# Substitutions in a minibinder against an LPS-assembly lipoprotein

Target, the LPS-assembly lipoprotein from Rhodospirillales: MSLSRRELARFLAGTAALGPAFALAACGFQPLYGQRANNESVAASLASVRVEPLSDRAGQQMHNFLRDRLNPTGQPLSPSYRLELQLFETVTEFGVLRDETATRANLRMSADFALLNYDGQSPLLAGRSSSTTSFDILTNPFATAVSEDDARARALRELADDIETRLALYFSR

Starting minibinder, 76 residues: QLSRAYERWLRRVERLVRRKRRDNRRNGNYTKEEARQLRQQGLQNGGQGQGPQQYTYRVMYLSPSAQRWMQELARQ

A model of the two together, with the target as the first chain:
């Protein structure tokens, strides 16, 4: 008999003590785990936002950009919130021609938005976001239209990013 | 019925729409089609046309709720 019961119990107790110490070392993730739990709670809140549709092709683009950010796994079946917004686009074109170069235009997109409880009529959060992009005005009208559409899409993505950030900050508080 | 807070938000949207329409008239802002026509005239004149050197136009994209609100106010 190489070991007594007391020697085995001491070995088992020592192993059990090391086991809880490894679990306590995992508690060093509590600050990181707290951040992950809060991020998951914020993500769940964003996922429960229904984005209300907008008119026209640009309104559909913005609707899609917002849904891609807020609802990456699909539309909420039972939304808790709704997001309503309006878009206001201002294009300023400069009519100065150069020898071989086109003129330019600035495109400013502004969103006036409100977050509400899905069935409620009082805004929980209201705000504005704006983004300015530019595009070249070319002699080929088709090329100009493509350049303008690209500038509009870039502006809408910047607005969708900003709105997502503001909603995330709201839900984190 | 709409809450007072939501009605205030919709009225702010209405004021923004009316302001932008008014600013278009006062500041010589153009529709997109008008701006395109002026740009085309400038290109034909080699950029030395008598029109403005800068063309501004505005487009609005409204939610269905804002559209209904604006339509309801127009009926009153």
């Amino acid at each position: 008999m190489s070991l007594s019961r007391r020697e085995l119990a001491r070995f088992l107790a020592g192993t059990a003590a090391l086991g809880p110490a490894f679990a306590l070392a995992a508690c060093g993730f509590q600050p990181l785990y707290g951040q992950r739990a809060n991020n998951e709670s914020v993500a769940a809140s964003l996922a429960s936002v229904r984005v209300e549709p907008l008119s026209d092709r640009a309104g559909q683009q913005m609707h899609n950009f917002l849904r891609d950010r807020l609802n990456p796994t699909g539309q909420p079946l039972s939304p808790s919130y709704r997001l309503e917004l309006q878009l206001f686009e201002t294009v300023t074109e400069f009519g100065v021609l150069r020898d071989e170069t086109a003129t330019r235009a600035n495109l400013r997109m502004s969103a006036d938005f409100a977050l509400l409880n899905y069935d409620g009529q009082s805004p929980l959060l209201a705000g504005r976001s704006s983004s300015t992009t530019s595009f070249d005005i070319l002699t080929n009208p088709f090329a100009t239209a493509v350049s303008e559409d690209d500038a509009r899409a870039r502006a809408l993505r910047e607005l969708a990013d900003d709105i997502e950030t503001r909603l995330a900050l709201y839900f984190s508080r | 019925q709409l809450s007072r807070a939501y009605e205030r938000w919709l009225r702010r949207v209405e004021r923004l729409v009316r302001r932008k329409r008014r600013d278009n008239r006062r500041n010589g802002n153009y529709t997109k089609e008008e701006a395109r026509q002026l740009r085309q005239q400038g290109l034909q004149n080699g950029g030395q046309g008598q029109g403005p050197q800068q063309y501004t136009y505005r487009v609005m994209y409204l939610s269905p709720s804002a559209q209904r609100w604006m339509q309801e106010l127009a009926r009153q």

The site centred on an exposed target strand. In the starting model, the binder's strand paired with the backbone of target L87, E89, V91 and E93. Binder helix 1 lay across the adjoining sheet, over target E84, Q86 and F88, while helix 2 faced the acidic target residues E93 and E148.

All structures and binding effects described here were computed rather than measured. Each round was compared with the parent, the best design up to that point.

## Round 1: G49->Q

Binder G49 sat in a loop with no stable target contact. Glutamine was predicted to leave binding essentially unchanged and was not kept. It only grazed target G95, V96 and R98, probably too lightly to matter.

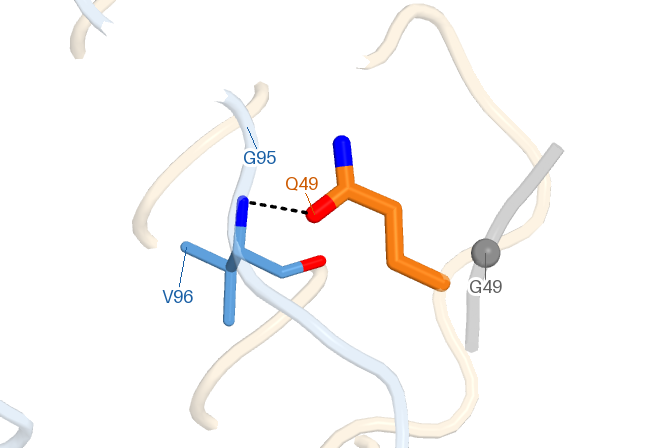
G49->Q near target G95 and V96, with the old binder overlaid on the new pose (old side chain gray, new orange, target residues blue). The close-ups each come from a single predicted structure, whose polar contacts are dashed; the text counts only contacts that most of the models share.

## Round 2: K20->V

On binder helix 1, K20 rested against target F88. The substitution was predicted to strengthen binding, and the variant became the parent. V20 hardly reached F88, while binder W9 gained a hydrogen bond to target D112. The benefit may therefore have been indirect.

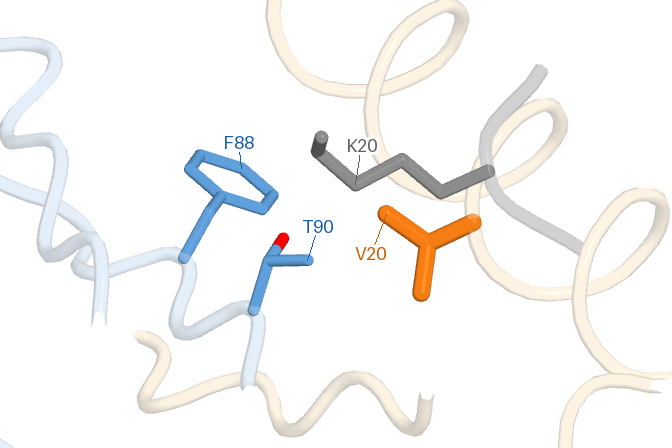
K20->V beside target F88 and T90.

## Round 3: L16->R

Binder L16, a helical turn away, lay against target F88 and D112. Arginine was predicted to strengthen binding greatly and was carried forward.

R16 retained the F88 contact, hydrogen-bonded to target S110 and formed a salt bridge with D112, which lost its bonds to binder W9 and R12. It also lay against the like-charged target R128. Arginine probably suited this mixed surface because its hydrocarbon stem could cover the aromatic ring while its charged tip reached polar partners.

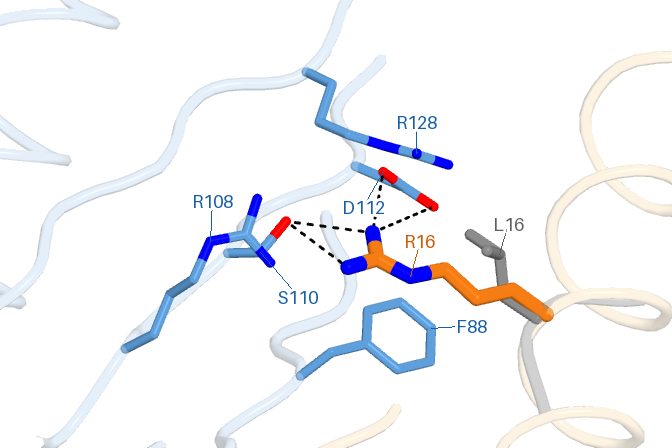
L16->R among target F88, S110, D112 and R128.

## Round 4: K32->Q/R58->Q/A66->F

Binder K32, in helix 2, formed a salt bridge with target E148 near target R152. Strand residue R58 touched target T90, and A66, in helix 3, skimmed target E84 and Q86. Together, the substitutions were predicted to weaken binding, so the parent stayed.

The binder shifted: Q32 met R152 without the salt bridge, Q58 made only faint contact, and F66 pressed against target E84, L85 and Q86. Binder S3 and Y6 lost their hydrogen bonds to target Q121 and E84, respectively. This round alone could not separate the three effects.

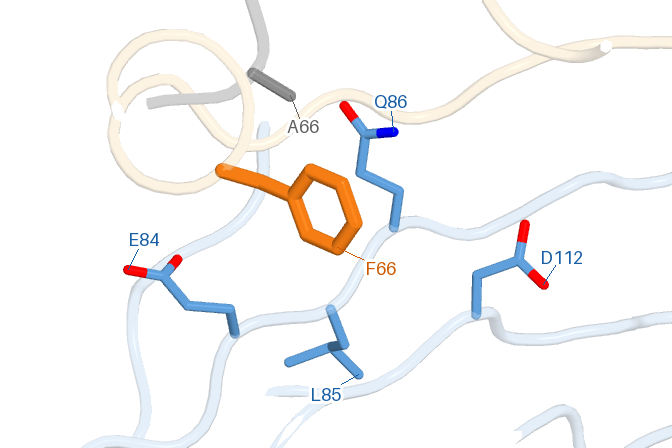
A66->F with target E84, L85, Q86 and D112.

## Round 5: K32->Q

Binder K32, the salt-bridge partner of target E148, was next replaced alone. Predicted binding stayed about level, and the parent was retained. Q32 hydrogen-bonded to E148 and binder R39 gained a salt bridge to it, which may have compensated for the lost charge pair.

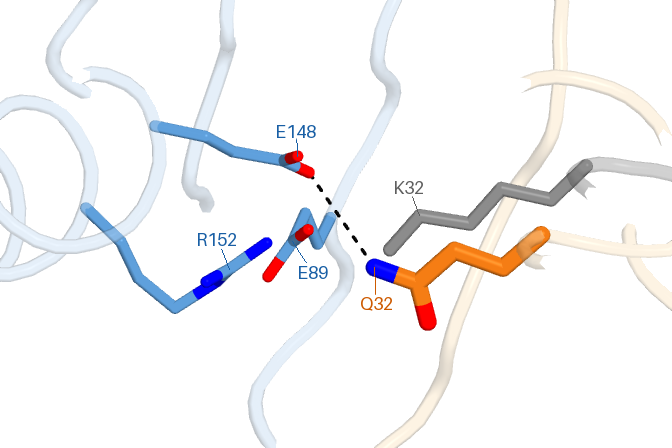
K32->Q near target E89, E148 and R152.

## Round 6: R58->G

On the binder strand, R58 leaned on target T90. Removing its side chain made little difference to predicted binding, and glycine was not adopted. G58 scarcely met target E89 and T90, suggesting that the arginine contact had contributed little.

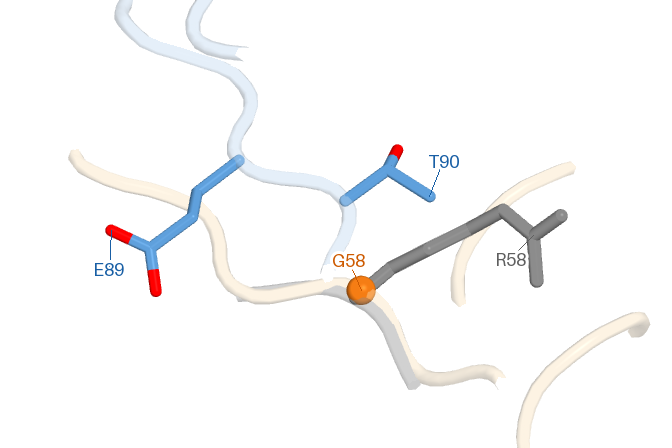
R58->G opposite target E89 and T90.

## Round 7: A66->F

Binder A66 made only glancing contact with target E84 and Q86. Phenylalanine alone was predicted to weaken binding severely and was discarded.

As in round 4, F66 lay against target E84, L85 and Q86 and made a backbone hydrogen bond to E84, while binder S3 and Y6 lost their hydrogen bonds. The bulky ring probably dislodged the start of helix 1. That could explain round 4 too, although why the loss there was smaller remained unclear.

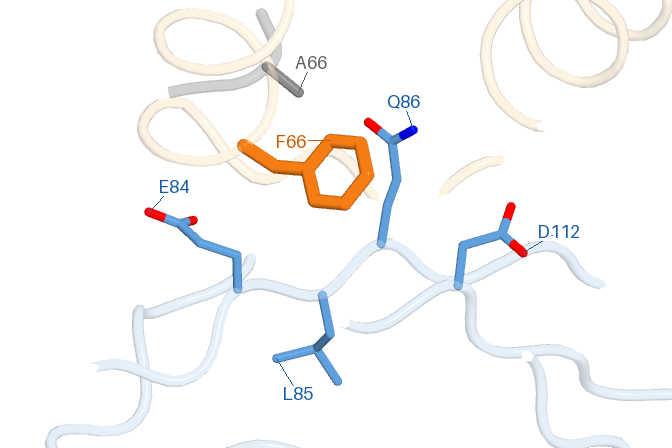
A66->F beside target E84, L85, Q86 and D112.

## Round 8: L10->F/Y57->Q/L62->Q

Binder L10, in helix 1, brushed target E84. Strand residue Y57 paired with the backbone of target V91 and contacted V91 and E93, while loop residue L62 touched target Q86. The combination was predicted to weaken binding sharply and was dropped.

No reliable bound arrangement emerged. Lost hydrophobic packing or crowding by F10 was plausible, but no single substitution could be blamed.

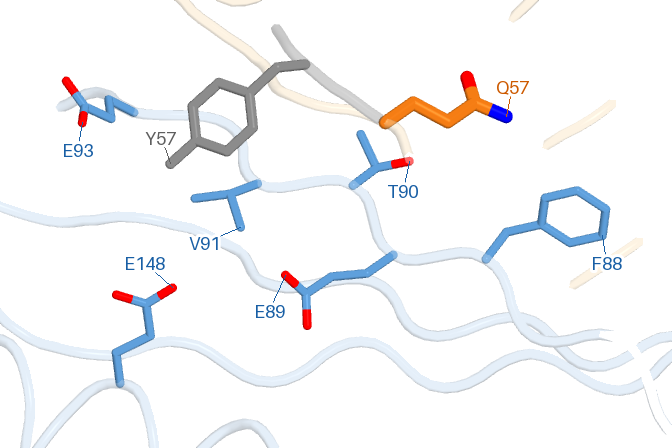
Y57->Q with target V91, E93 and E148.

## Round 9: W9->V/T56->V/S63->L

In binder helix 1, W9 covered target E84, D112, F113 and A114. Strand residue T56 hydrogen-bonded to target T92, and loop residue S63 to target E84 and Q86. Predicted binding weakened greatly, leaving the parent in place.

The variant could not be placed on the target with confidence. Removing a broad aromatic surface and two hydroxyl groups may have cost both packing and hydrogen bonds, though these effects were not isolated.

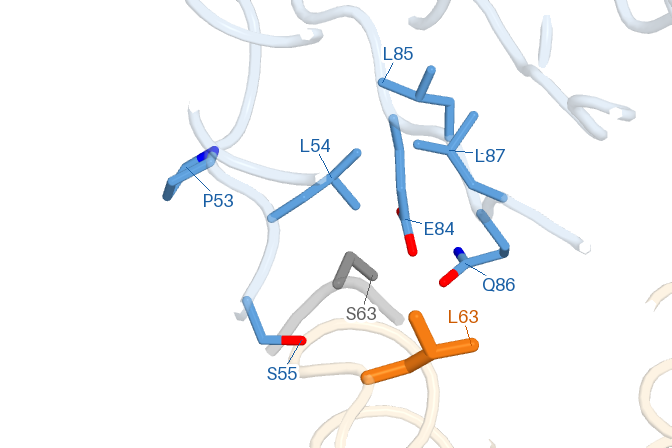
S63->L near target E84 and Q86, with the variant overlaid on the earlier design's pose.

## Round 10: G42->R/R58->Q/V59->F

Binder G42, in helix 2, had no lasting target contact. On the binder strand, R58 touched target T90 and V59 paired with the backbone of target E89. This set was predicted to strengthen binding, and all three substitutions entered the parent.

R42 formed a salt bridge with target E93 and touched target V96. Q58 kept the T90 contact, and F59 added packing against E89 while preserving the backbone pairing. Binder R36 gained a salt bridge to target D149, although K32 lost its own and T56 lost a hydrogen bond. The new charge pairs and aromatic packing probably outweighed the losses, but the credit could not be divided.

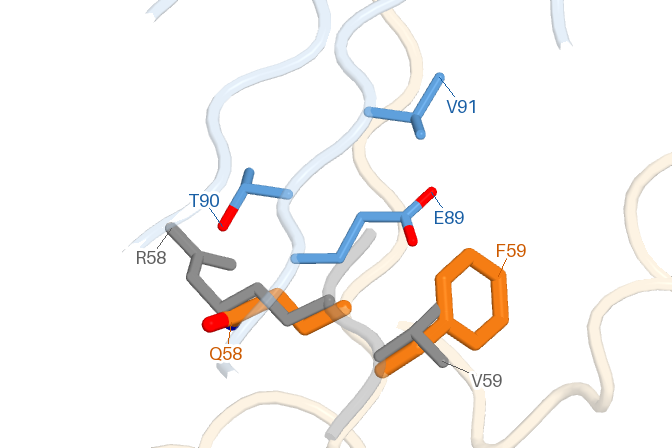
V59->F and R58->Q opposite target E89, T90 and V91.

## Round 11: A5->M

Early in binder helix 1, A5 lay just within reach of target S122 and P123. Methionine was predicted to be roughly neutral for binding and was not kept. It settled against P123, a contact perhaps too peripheral to help.

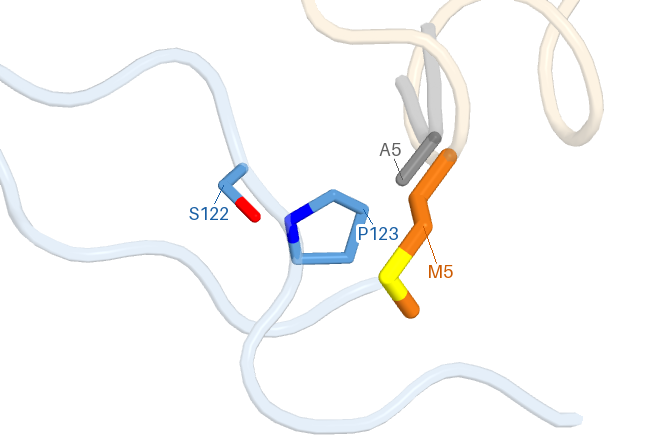
A5->M beside target S122 and P123.

## Round 12: Q54->E

Binder strand residue Q54 rested on target T92 and F94. With glutamate, predicted binding was about the same, so the parent stood. E54 kept both contacts, suggesting that a similar shape sufficed despite the added charge.

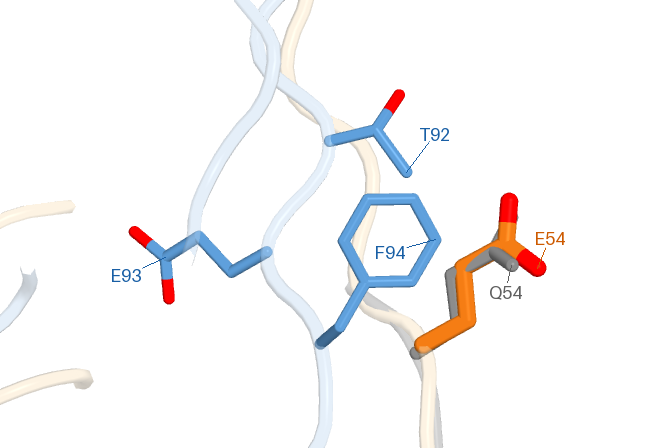
Q54->E alongside target T92, E93 and F94.

## Round 13: Y61->W

At the end of the binder strand, Y61 nestled among target D56, A58, L87, E89 and M109, pairing with the L87 backbone and hydrogen-bonding to E89. Tryptophan was predicted to weaken binding and was rejected.

W61 kept the packing and backbone pairing but hydrogen-bonded to D56 instead of E89. Binder L62 and S65 each lost a hydrogen bond, to target S55 and E84, respectively. The larger ring may have fitted only by disturbing its neighbours.

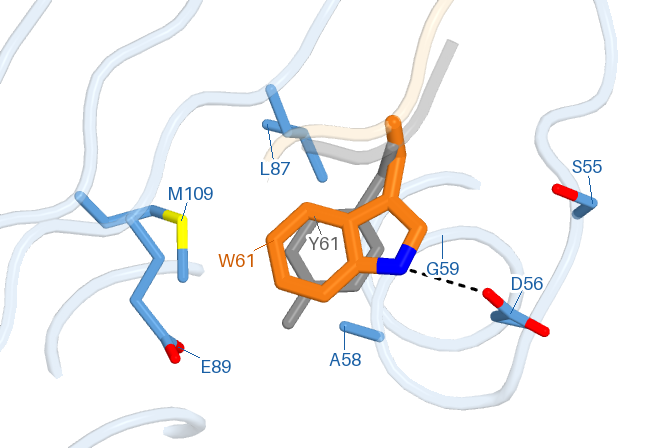
Y61->W among target D56, A58, L87, E89 and M109.

## Round 14: F59->L/Y61->R/L62->K

Binder F59 paired with target E89, Y61 filled the pocket beside target L87, and L62 bonded to target S55 through its backbone and touched target Q86. Replacing all three was predicted to weaken binding substantially, and none was kept.

The binder moved, leaving R61 without a stable contact, L59 against target D56 and L87, and K62 against target P53. Binder Q54 and Y55 now touched target T90 and V91, suggesting that the strand had slipped, possibly for want of its aromatic anchors.

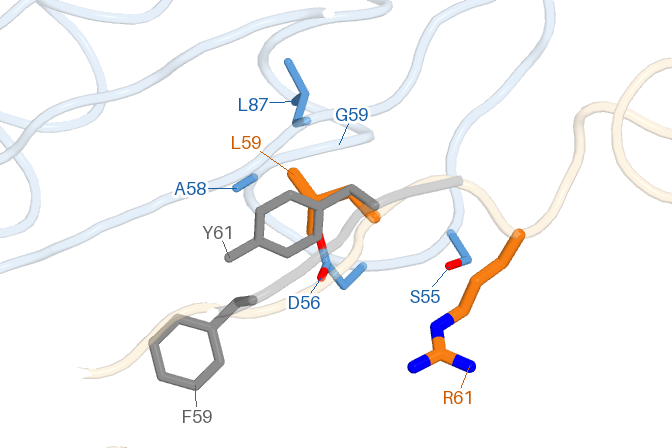
Y61->R and F59->L near target D56, A58 and L87, with the old binder overlaid on the new pose.

## Round 15: Y55->R

Binder strand residue Y55 paired with the backbone of target E93 and lay against target V96. Arginine was predicted to weaken binding greatly, so tyrosine stayed.

The backbone pairing survived, but the V96 contact disappeared, as did that between binder R39 and target T144. The ring's packing probably mattered, and another positive charge near binder R39 and R42 may have been unfavorable.

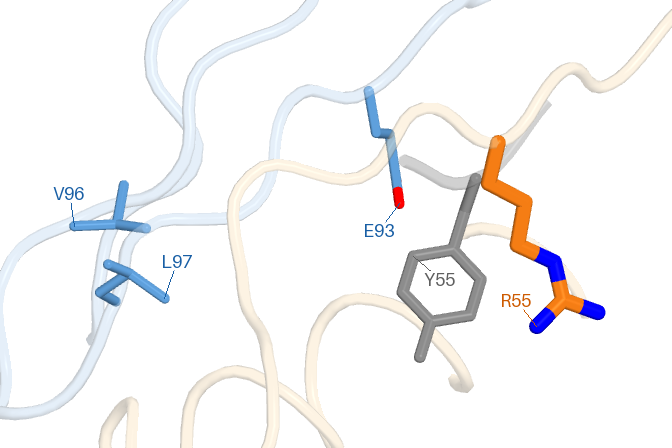
Y55->R near target E93, V96 and L97.

## Round 16: G46->N

Binder loop residue G46 grazed target R98, D99 and E100. Asparagine had no appreciable effect on predicted binding and was not adopted. N46 only brushed target V96 and R98, consistent with a loop that contributed little.

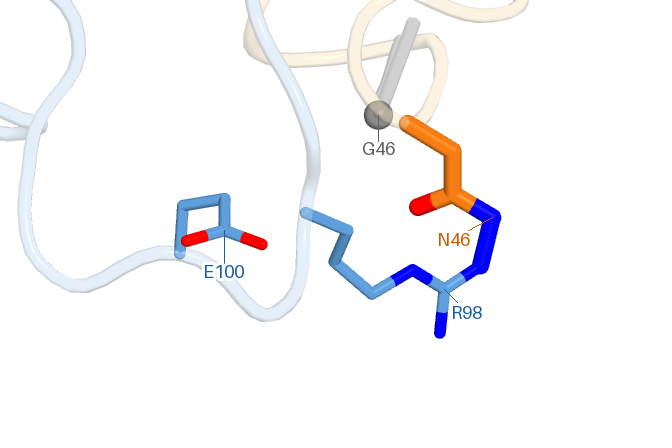
G46->N near target R98 and E100.

## The final design and what the target wants

The best design came from round 10. It carried L16->R/K20->V/G42->R/R58->Q/V59->F and was predicted to bind far more strongly than the start, with a confidently modelled interface.

Final sequence: QLSRAYERWLRRVERRVRRVRRDNRRNGNYTKEEARQLRQQRLQNGGQGQGPQQYTYQFMYLSPSAQRWMQELARQ

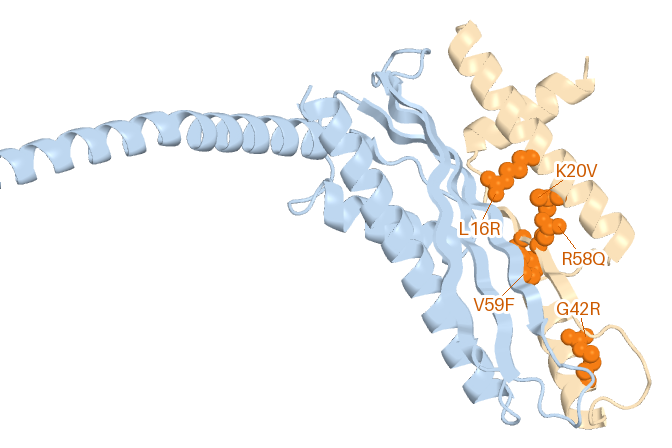
The final complex, with the target pale blue, the binder pale orange and side chains that differ from the start as orange spheres.

The predictions favored a binder strand paired along target L87 to E93, with tyrosine at binder 55 against target V96 and at binder 61 in the pocket beside target L87. On helix 1, they favored arginine at 16, spanning target F88, S110 and D112, and valine over lysine at 20. Binder R42, facing acidic target E93, and F59 were supported only within a combination. The case for keeping aromatic W9 and Y57 and small, polar S63 likewise rested on grouped substitutions.

Binder positions 5, 32, 46, 49, 54 and 58 tolerated the single substitutions tried, without gain. The predictions favored keeping position 66 small and avoiding arginine at 55, tryptophan at 61, and combinations that stripped aromatic side chains from the interface.